Interviewer: The target is a 2Fe-2S ferredoxin-type domain-containing protein.

Its sequence is: MATIYVTDRDGTEHQIDGTVGQSLMEALRELDYGVEALCGGMCSCATCHVFIESEWYTGLTPPQDDELELLEETESYQVSHSRLSCQVEFAAALAGIRLTIAPEE

The starting nanobody is: QVQLVESGGGLVQPGGSLRLSCAASGFTISKYWMYWVRQAPGKGPEWLSHMTRRRGYTKYTDSVKGRFTISRDNAKNTLYLQMNSLKPDDTAVYYCVAINIRRPEDSYWGQGTQVTVSS

Predicted starting complex, target first:
Amino acid sequence: MATIYVTDRDGTEHQIDGTVGQSLMEALRELDYGVEALCGGMCSCATCHVFIESEWYTGLTPPQDDELELLEETESYQVSHSRLSCQVEFAAALAGIRLTIAPEE
Amino acid sequence: QVQLVESGGGLVQPGGSLRLSCAASGFTISKYWMYWVRQAPGKGPEWLSHMTRRRGYTKYTDSVKGRFTISRDNAKNTLYLQMNSLKPDDTAVYYCVAINIRRPEDSYWGQGTQVTVSS
């Protein structure tokens, strides 16, 4: 378990615990204010879209071509911030990561 | 009425090949992200492959990479899965899924086609 800082769609920051070895999506989908993750993490929908704070974004493995195509099709896409949370493994090195839940599409 | 219909399943010996088809009606498959998912007896569903709608990028799970090939024929509104070098572990019901990335609740599933690999 390690800390994640999540800003909801109303702008309120929350501190939650994530399980190392699972995706960020799995921690976020349990929250009332979190991601819907309707496709279950198969890199198939925008409902797990988050904005990663720039300090943390640059340390992540870059999105693969399929993730990038999906993100580019969203209205809220932000270069260098947008990720699908199902494609980000929560590793111990990401303890304290900061992210914002993207608007609904 | 929207429908996805899988076909091409059957009984095949290990090492054999099958080509699955997924014919879509009521919508245009090129406007959707298309997926193949399988479910073996007593197991949860396993994502196998997908194709992105616009650029056609493909991705495969490790267990099928190099053996299975996803493709589509937009003129026939049909998705394909070419399965080569089949193994007993590939035995499952195979589903075709069309995902609406903006409105996933509008995603469509086929009824599935059985693939059985045994000697």

All structures and binding effects discussed here are computed predictions, not laboratory measurements.

With each chain numbered sequentially, what does Arg53Val+Pro104Thr do to the binder?

Designer: Predicted binding is about the same, so the starting design remains the current lead. In CDR2, Val53 trades arginine's salt bridge with target Glu73 for a backbone hydrogen bond to Glu69. In CDR3, Pro104 rests against target Leu38, Cys45 and Thr47, whereas threonine only grazes Ser44 and Cys45. A new salt bridge from binder Arg55 to target Asp65 may help compensate.

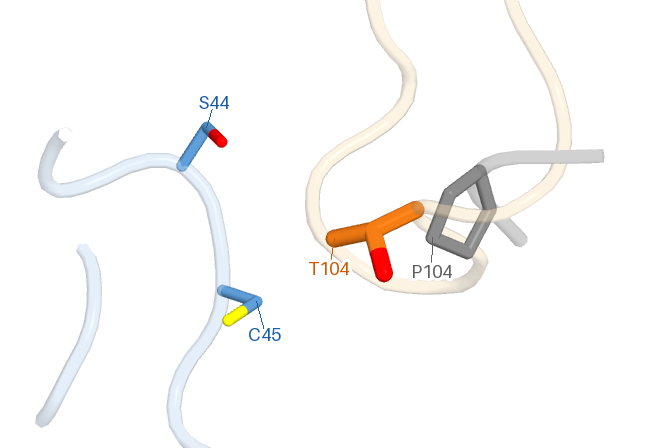
Pro104Thr near target Ser44 and Cys45, with the old binder overlaid on the new pose, the old side chain gray, the new one orange and target residues blue. Here and below, any dashes link polar atoms that lie close in one sampled model; the description keeps to bonds found in a majority of the models.

Interviewer: What about Thr28Leu?

Designer: The prediction is essentially unchanged. Neither side chain at this CDR1 position keeps a steady contact with the target, so leucine's extra hydrophobic surface probably has nothing to cover.

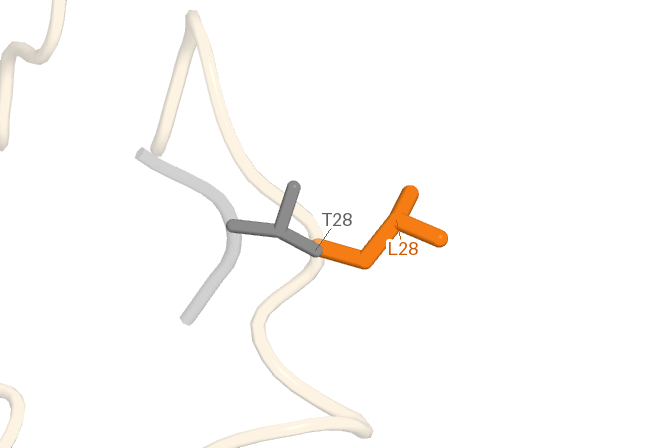
Thr28Leu, with no target residue close enough to draw.

Interviewer: How does Arg102Ser+Pro104Glu fare?

Designer: It gives a predicted loss, and the mutant cannot be placed reliably on the target. Binder Arg102 had paired with target Glu75 and hydrogen-bonded to the Glu73 backbone, while Pro104 supplied nonpolar packing. Removing a positive charge and adding a negative one plausibly suits this acidic surface poorly, though the two effects cannot be separated.

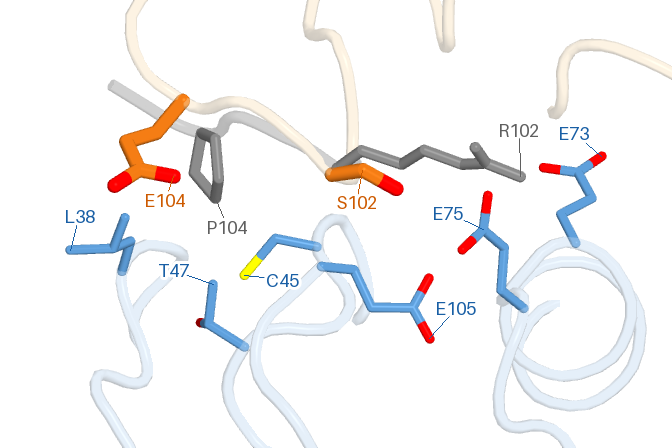
Arg102Ser+Pro104Glu with target Leu38, Cys45, Thr47, Glu73, Glu75 and Glu105.

Interviewer: And Thr52Arg+Tyr57Asn, in CDR2?

Designer: That is a predicted loss, with no dependable bound arrangement. In the current lead, Thr52 fits against target Asp66 and Glu69, hydrogen-bonding to the latter, and binder Tyr57 leans on target Asp65. Arginine may be too long despite its favorable charge, or asparagine may cover too little surface.

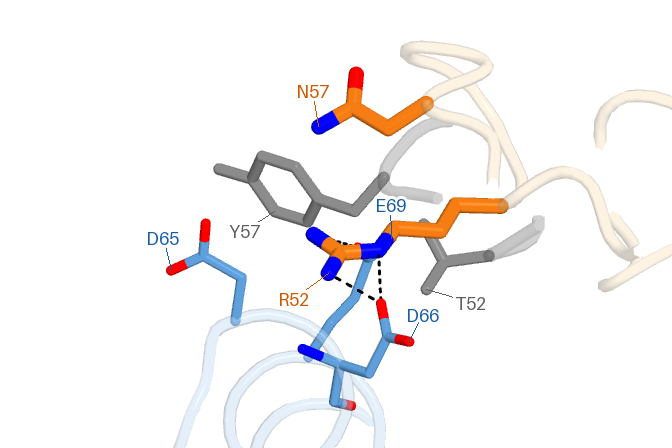
Thr52Arg+Tyr57Asn beside target Asp65, Asp66 and Glu69.

Interviewer: What happens with Ile101Phe?

Designer: Modelled binding holds level, and isoleucine stays. Both residues touch target Leu70 and Glu73 and make a main-chain hydrogen bond with Ala46, so there seems to be room for a ring here. The salt bridge from binder Arg102 to target Glu75 disappears without evident cost.

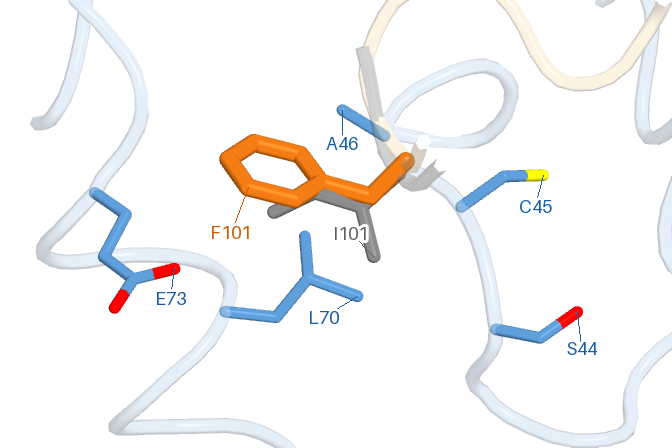
Ile101Phe among target Ser44, Cys45, Ala46, Leu70 and Glu73.

Interviewer: What comes of Arg53Glu+Arg54Tyr?

Designer: A loss is predicted, and the mutant's position on the target is uncertain. Both binder arginines had formed salt bridges with target Glu73, and Arg54 also reached Glu72. Removing those charges and putting a carboxylate next to the acidic helix probably turns attraction into repulsion.

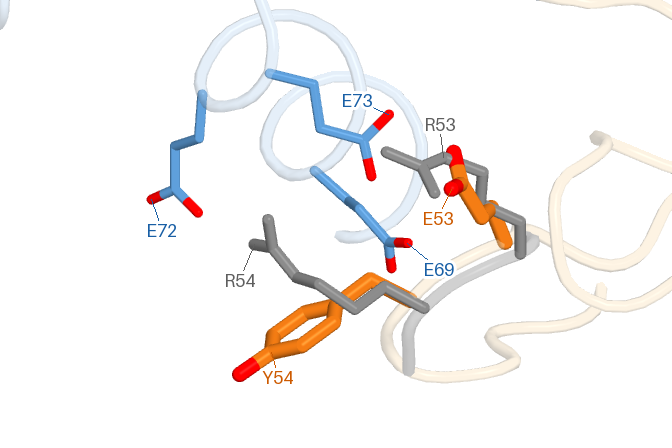
Arg53Glu+Arg54Tyr overlaid on the earlier design's pose, with target Glu69, Glu72 and Glu73.

Interviewer: How about Trp33Tyr+His50Lys?

Designer: This pair brings a predicted loss, leaving no trustworthy complex to inspect. Trp33 in CDR1 had spread across target Asp66, Glu69 and Leu70, while binder His50 hydrogen-bonded to Asp66. A smaller ring and a flexible lysine may fail to reproduce that fit, but either could be responsible.

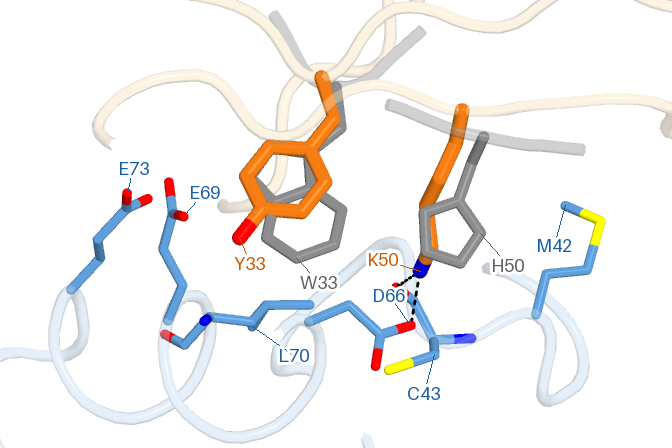
Trp33Tyr+His50Lys with target Met42, Cys43, Asp66, Glu69, Leu70 and Glu73.

Interviewer: And Tyr57Phe by itself?

Designer: It makes no appreciable predicted difference and is not adopted here. Phenylalanine lies against target Asp65 just as tyrosine does, suggesting that the ring provides the contact and the hydroxyl is dispensable.

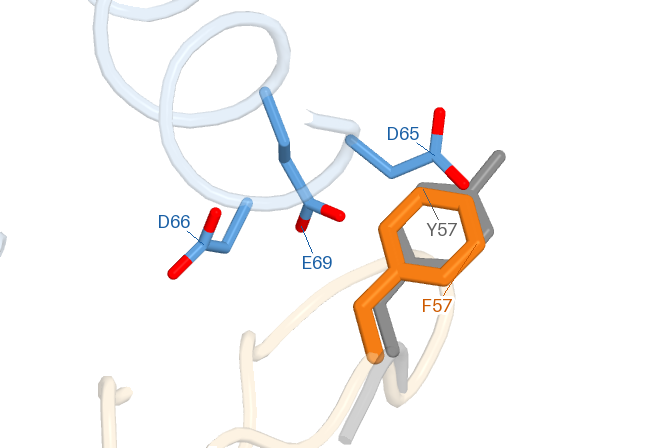
Tyr57Phe near target Asp65, Asp66 and Glu69.

Interviewer: What does Thr52Lys+Arg53Lys do?

Designer: The result is a predicted loss, without a reliable binding mode. Lysine could in principle preserve binder Arg53's salt bridge to target Glu73, but it hardly mimics compact Thr52 against target Asp66 and Glu69. Both mutants with a long cation at binder position 52 lose ground, which hints at crowding, although neither isolates it.

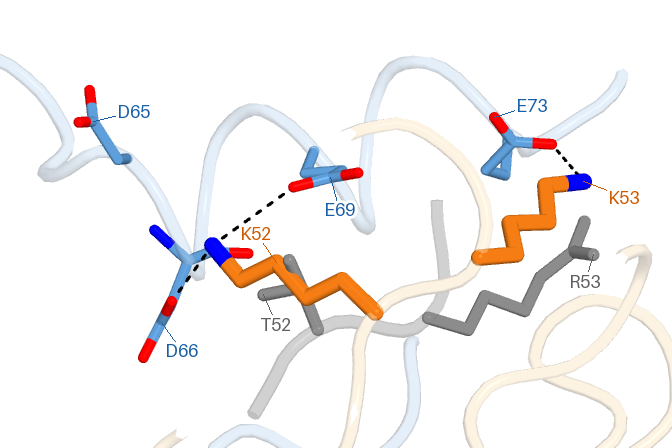
Thr52Lys+Arg53Lys beside target Asp65, Asp66, Glu69 and Glu73.

Interviewer: Where does His50Tyr+Ile101Leu land?

Designer: It comes out as a predicted loss, and its new contacts are too uncertain to read. Tyrosine may be too large to keep histidine's hydrogen bond to target Asp66, while leucine changes the shape presented to target Leu70 and Glu73. Since binder position 101 tolerates phenylalanine, I suspect position 50, but that is inference.

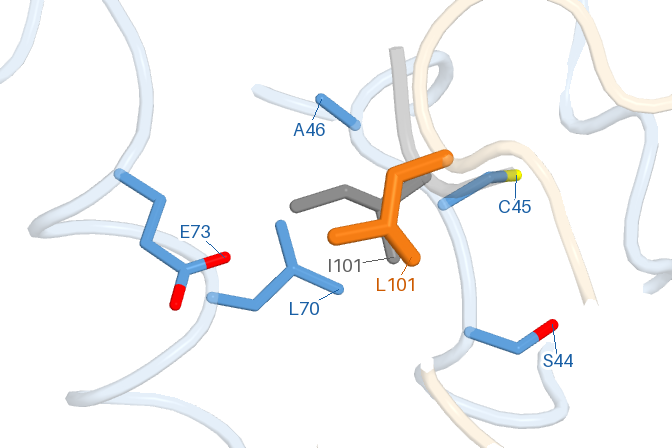
Ile101Leu with target Ser44, Cys45, Ala46, Leu70 and Glu73.

Interviewer: What about Arg54Lys+Ile99Phe+Arg102Gly?

Designer: Together they produce a predicted loss, with no convincing placement. Binder Arg54 had paired with target Glu72 and Glu73, and binder Arg102 with Glu75, while Ile99 in CDR3 only brushed target Ser44. Lysine's shorter reach, phenylalanine's bulk or a loop loosened by glycine could each contribute.

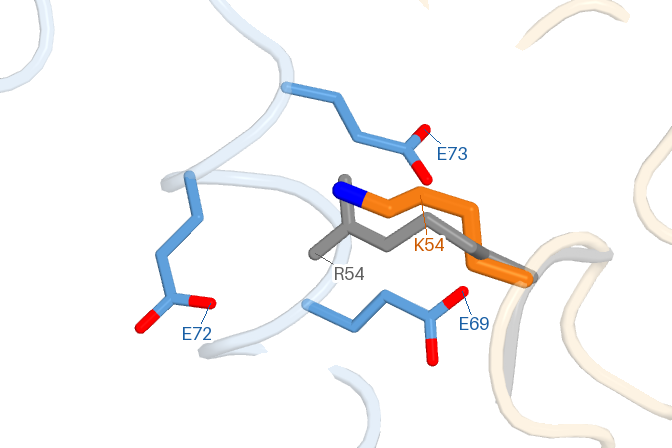
Arg54Lys overlaid on the earlier design's pose, with target Glu69, Glu72 and Glu73.

Interviewer: How does Lys59Arg compare?

Designer: It is a predicted gain and becomes the current lead. This CDR2 arginine keeps lysine's salt bridge to target Asp66 and hydrogen bond to Gln87, gives up the bond to Gln64 and adds packing against Cys43. Its broad, flat guanidinium group may fill this polar site better while preserving the charge.

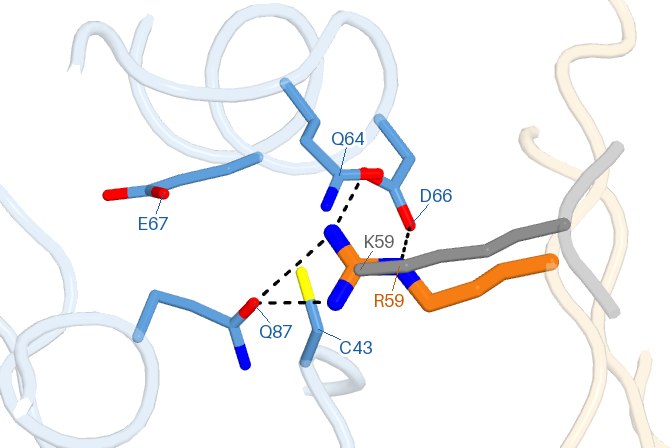
Lys59Arg among target Cys43, Gln64, Asp66, Glu67 and Gln87.

Interviewer: What follows from Arg55Tyr+Tyr57Phe+Ile101Val?

Designer: There is a predicted gain, so all three are carried forward. Binder Tyr55 retains the packing and backbone hydrogen bond with target Glu69, and Phe57 still covers target Asp65 and Asp66. The smaller Val101 leaves target Glu73 but restores the main-chain bond to Ala46, absent in the preceding lead. Binder Arg53 also gains a backbone bond to target Glu69, while Arg102 loses its bond to target Glu73. The loops may settle more comfortably, but no single replacement can take the credit.

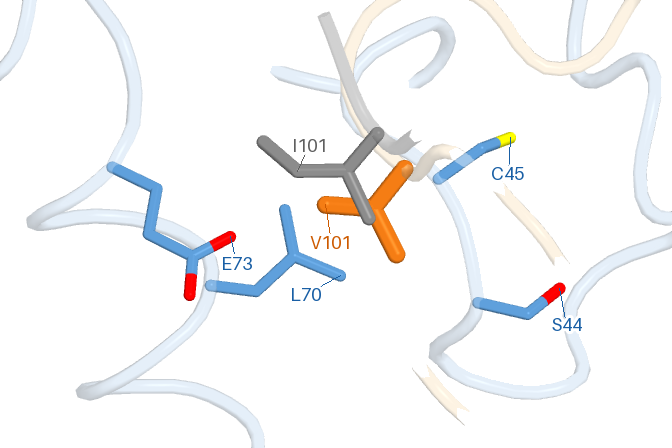
Ile101Val with target Ser44, Cys45, Leu70 and Glu73.

Interviewer: And Ser30Asn+Arg59Lys?

Designer: That mutant shows a predicted loss. Binder position 30 has no lasting target contact either way. Lys59 keeps the salt bridge with target Asp66 but loses the Gln87 hydrogen bond, and binder Phe57 slips off Asp66. This agrees with the earlier preference for arginine, although lysine does reach Gln87 in the starting design.

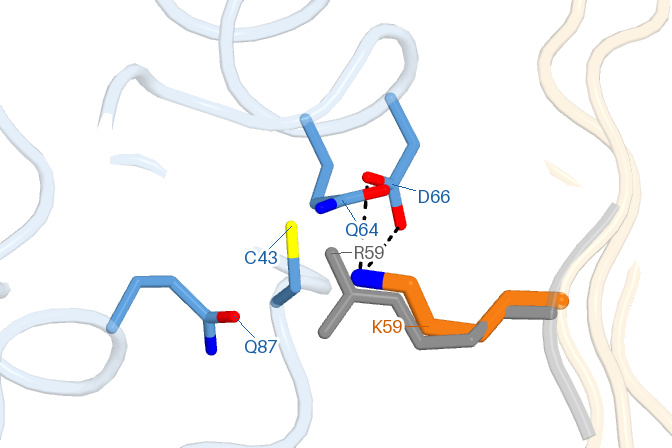
Arg59Lys near target Cys43, Gln64, Asp66 and Gln87.

Interviewer: What is the effect of Arg102Lys?

Designer: Expected binding is roughly unchanged, so arginine stays. Lysine gives up the salt bridges to target Glu75 and Glu105 and instead hydrogen-bonds to the Glu73 backbone. Those particular ion pairs may be worth little, perhaps because water competes for them.

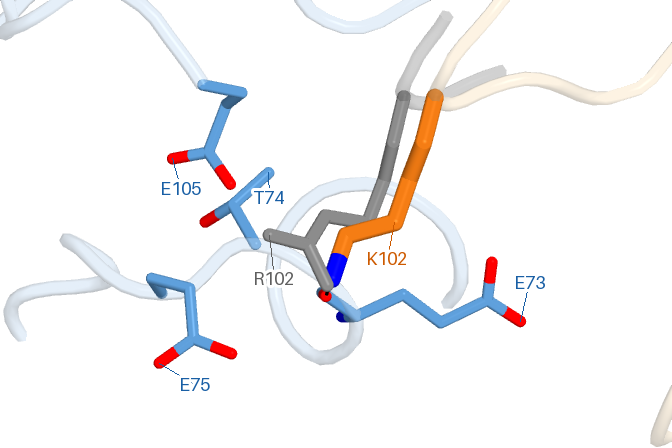
Arg102Lys with target Glu73, Thr74, Glu75 and Glu105.

Interviewer: How does Tyr35Gln+Ile99Arg turn out?

Designer: A predicted gain makes it the current lead. In CDR1, Tyr35 had pressed against target Ser44 and bonded to the Cys43 backbone; Gln35 now hydrogen-bonds to Ser44, as does binder His50. Arg99, like isoleucine, only skims that serine. Better polar pairing around the serine could explain the gain, as could added positive charge near an acidic target.

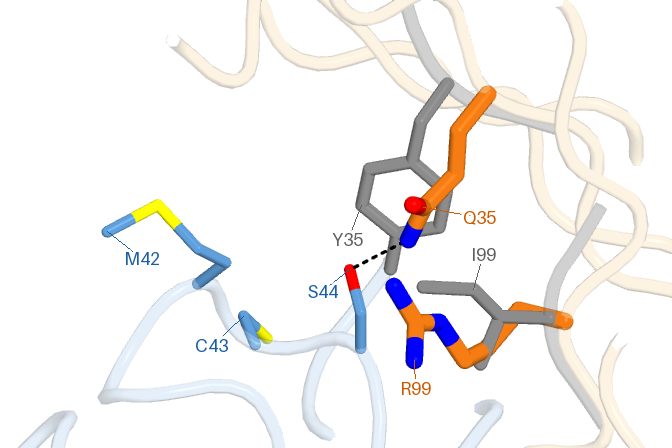
Tyr35Gln+Ile99Arg beside target Met42, Cys43 and Ser44.

Interviewer: What about Trp33Asn?

Designer: The predicted loss is large. Tryptophan spans target Ser44, Asp66, Glu69 and Leu70 and hydrogen-bonds to Glu73, whereas asparagine scarcely reaches Ser44 and Leu70. Binder His50 and Val101 also lose contacts with that serine, though His50 finds others. This single replacement suggests that the broad indole both fills the interface and organizes its neighbors.

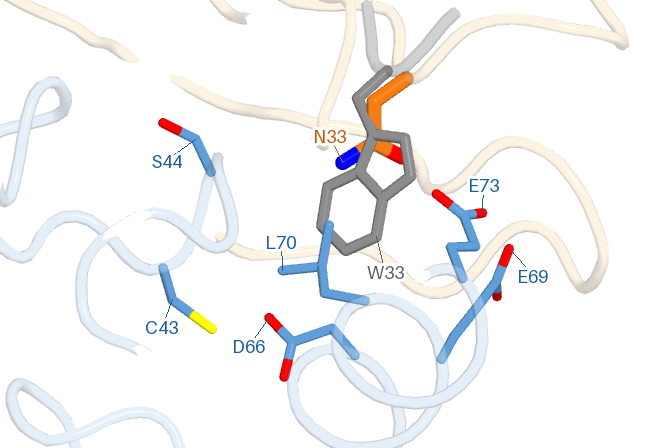
Trp33Asn among target Cys43, Ser44, Asp66, Glu69, Leu70 and Glu73.

Interviewer: And Val101Phe+Pro104Ala?

Designer: It yields a predicted loss. Phe101 keeps target Leu70 and reaches Glu73, but loses Ser44 and the main-chain bond to Ala46. Ala104 holds target Leu38 while releasing Cys45 and Thr47, and binder Trp33 loses contacts with target Glu69 and Glu73. Phenylalanine is tolerated in the starting design, so the cause may be the missing proline, the changed surroundings or their combination.

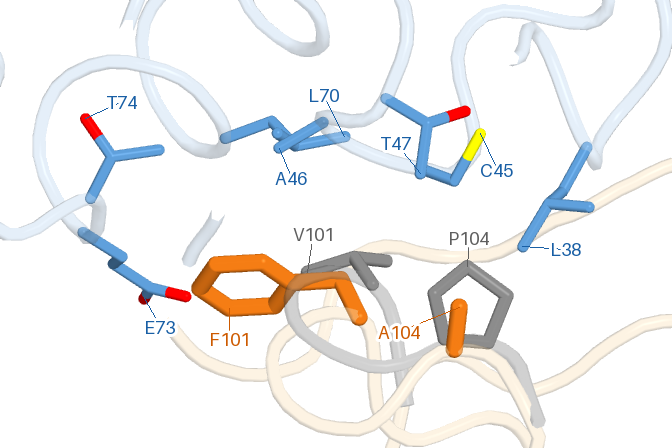
Val101Phe+Pro104Ala with target Leu38, Cys45, Ala46, Thr47, Leu70 and Glu73.

Interviewer: Which design is best overall?

Designer: The one carrying Tyr35Gln+Arg55Tyr+Tyr57Phe+Lys59Arg+Ile99Arg+Ile101Val. It shows a large predicted gain over the start, with moderate confidence in its modelled interface.

Its sequence is: QVQLVESGGGLVQPGGSLRLSCAASGFTISKYWMQWVRQAPGKGPEWLSHMTRRYGFTRYTDSVKGRFTISRDNAKNTLYLQMNSLKPDDTAVYYCVARNVRRPEDSYWGQGTQVTVSS

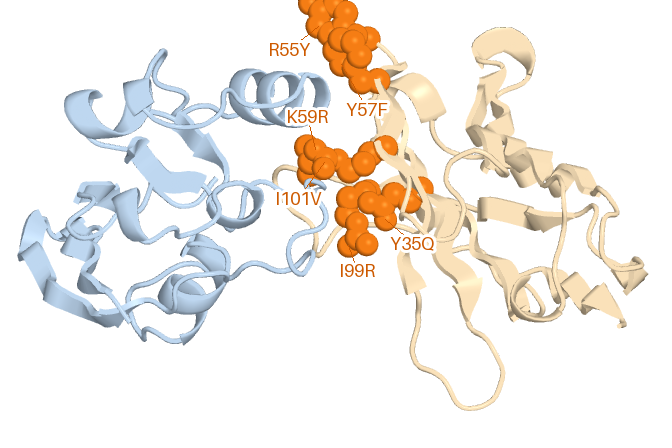
The whole final complex, with the target pale blue, the binder pale orange and side chains that differ from the start as orange spheres.

Interviewer: What does this target want from a binder?

Designer: The predictions favor a binder that covers both the target's acidic helix, from Asp65 to Glu73, and its loop from Met42 to Thr47. The clearest preferences, each backed by a single replacement, are a broad tryptophan at binder position 33, spanning helix and loop, and arginine at 59, facing target Asp66 and Gln87.

With less certainty, they favor modestly sized polar residues in the binder: Gln35 and His50 around target Ser44, and Thr52 against target Glu69. Arg99 accompanies Gln35, though its own contribution is unresolved. Aromatic rings at binder positions 55 and 57 lie well along the helix, while compact, nonpolar Val101 and Pro104 suit the target loop, and framework Trp47 covers target Met42. Positive residues at binder positions 53, 54 and 102 complement the acidic surface, with lysine serving about as well as arginine at 102.

The predictions argue against shrinking Trp33 and, from combined replacements only, against adding acidic residues, stripping several positive charges, lengthening the side chains at 50 or 52, or giving up Pro104 alongside a bulky residue at 101. Positive charge appears useful only where the side chain also fits.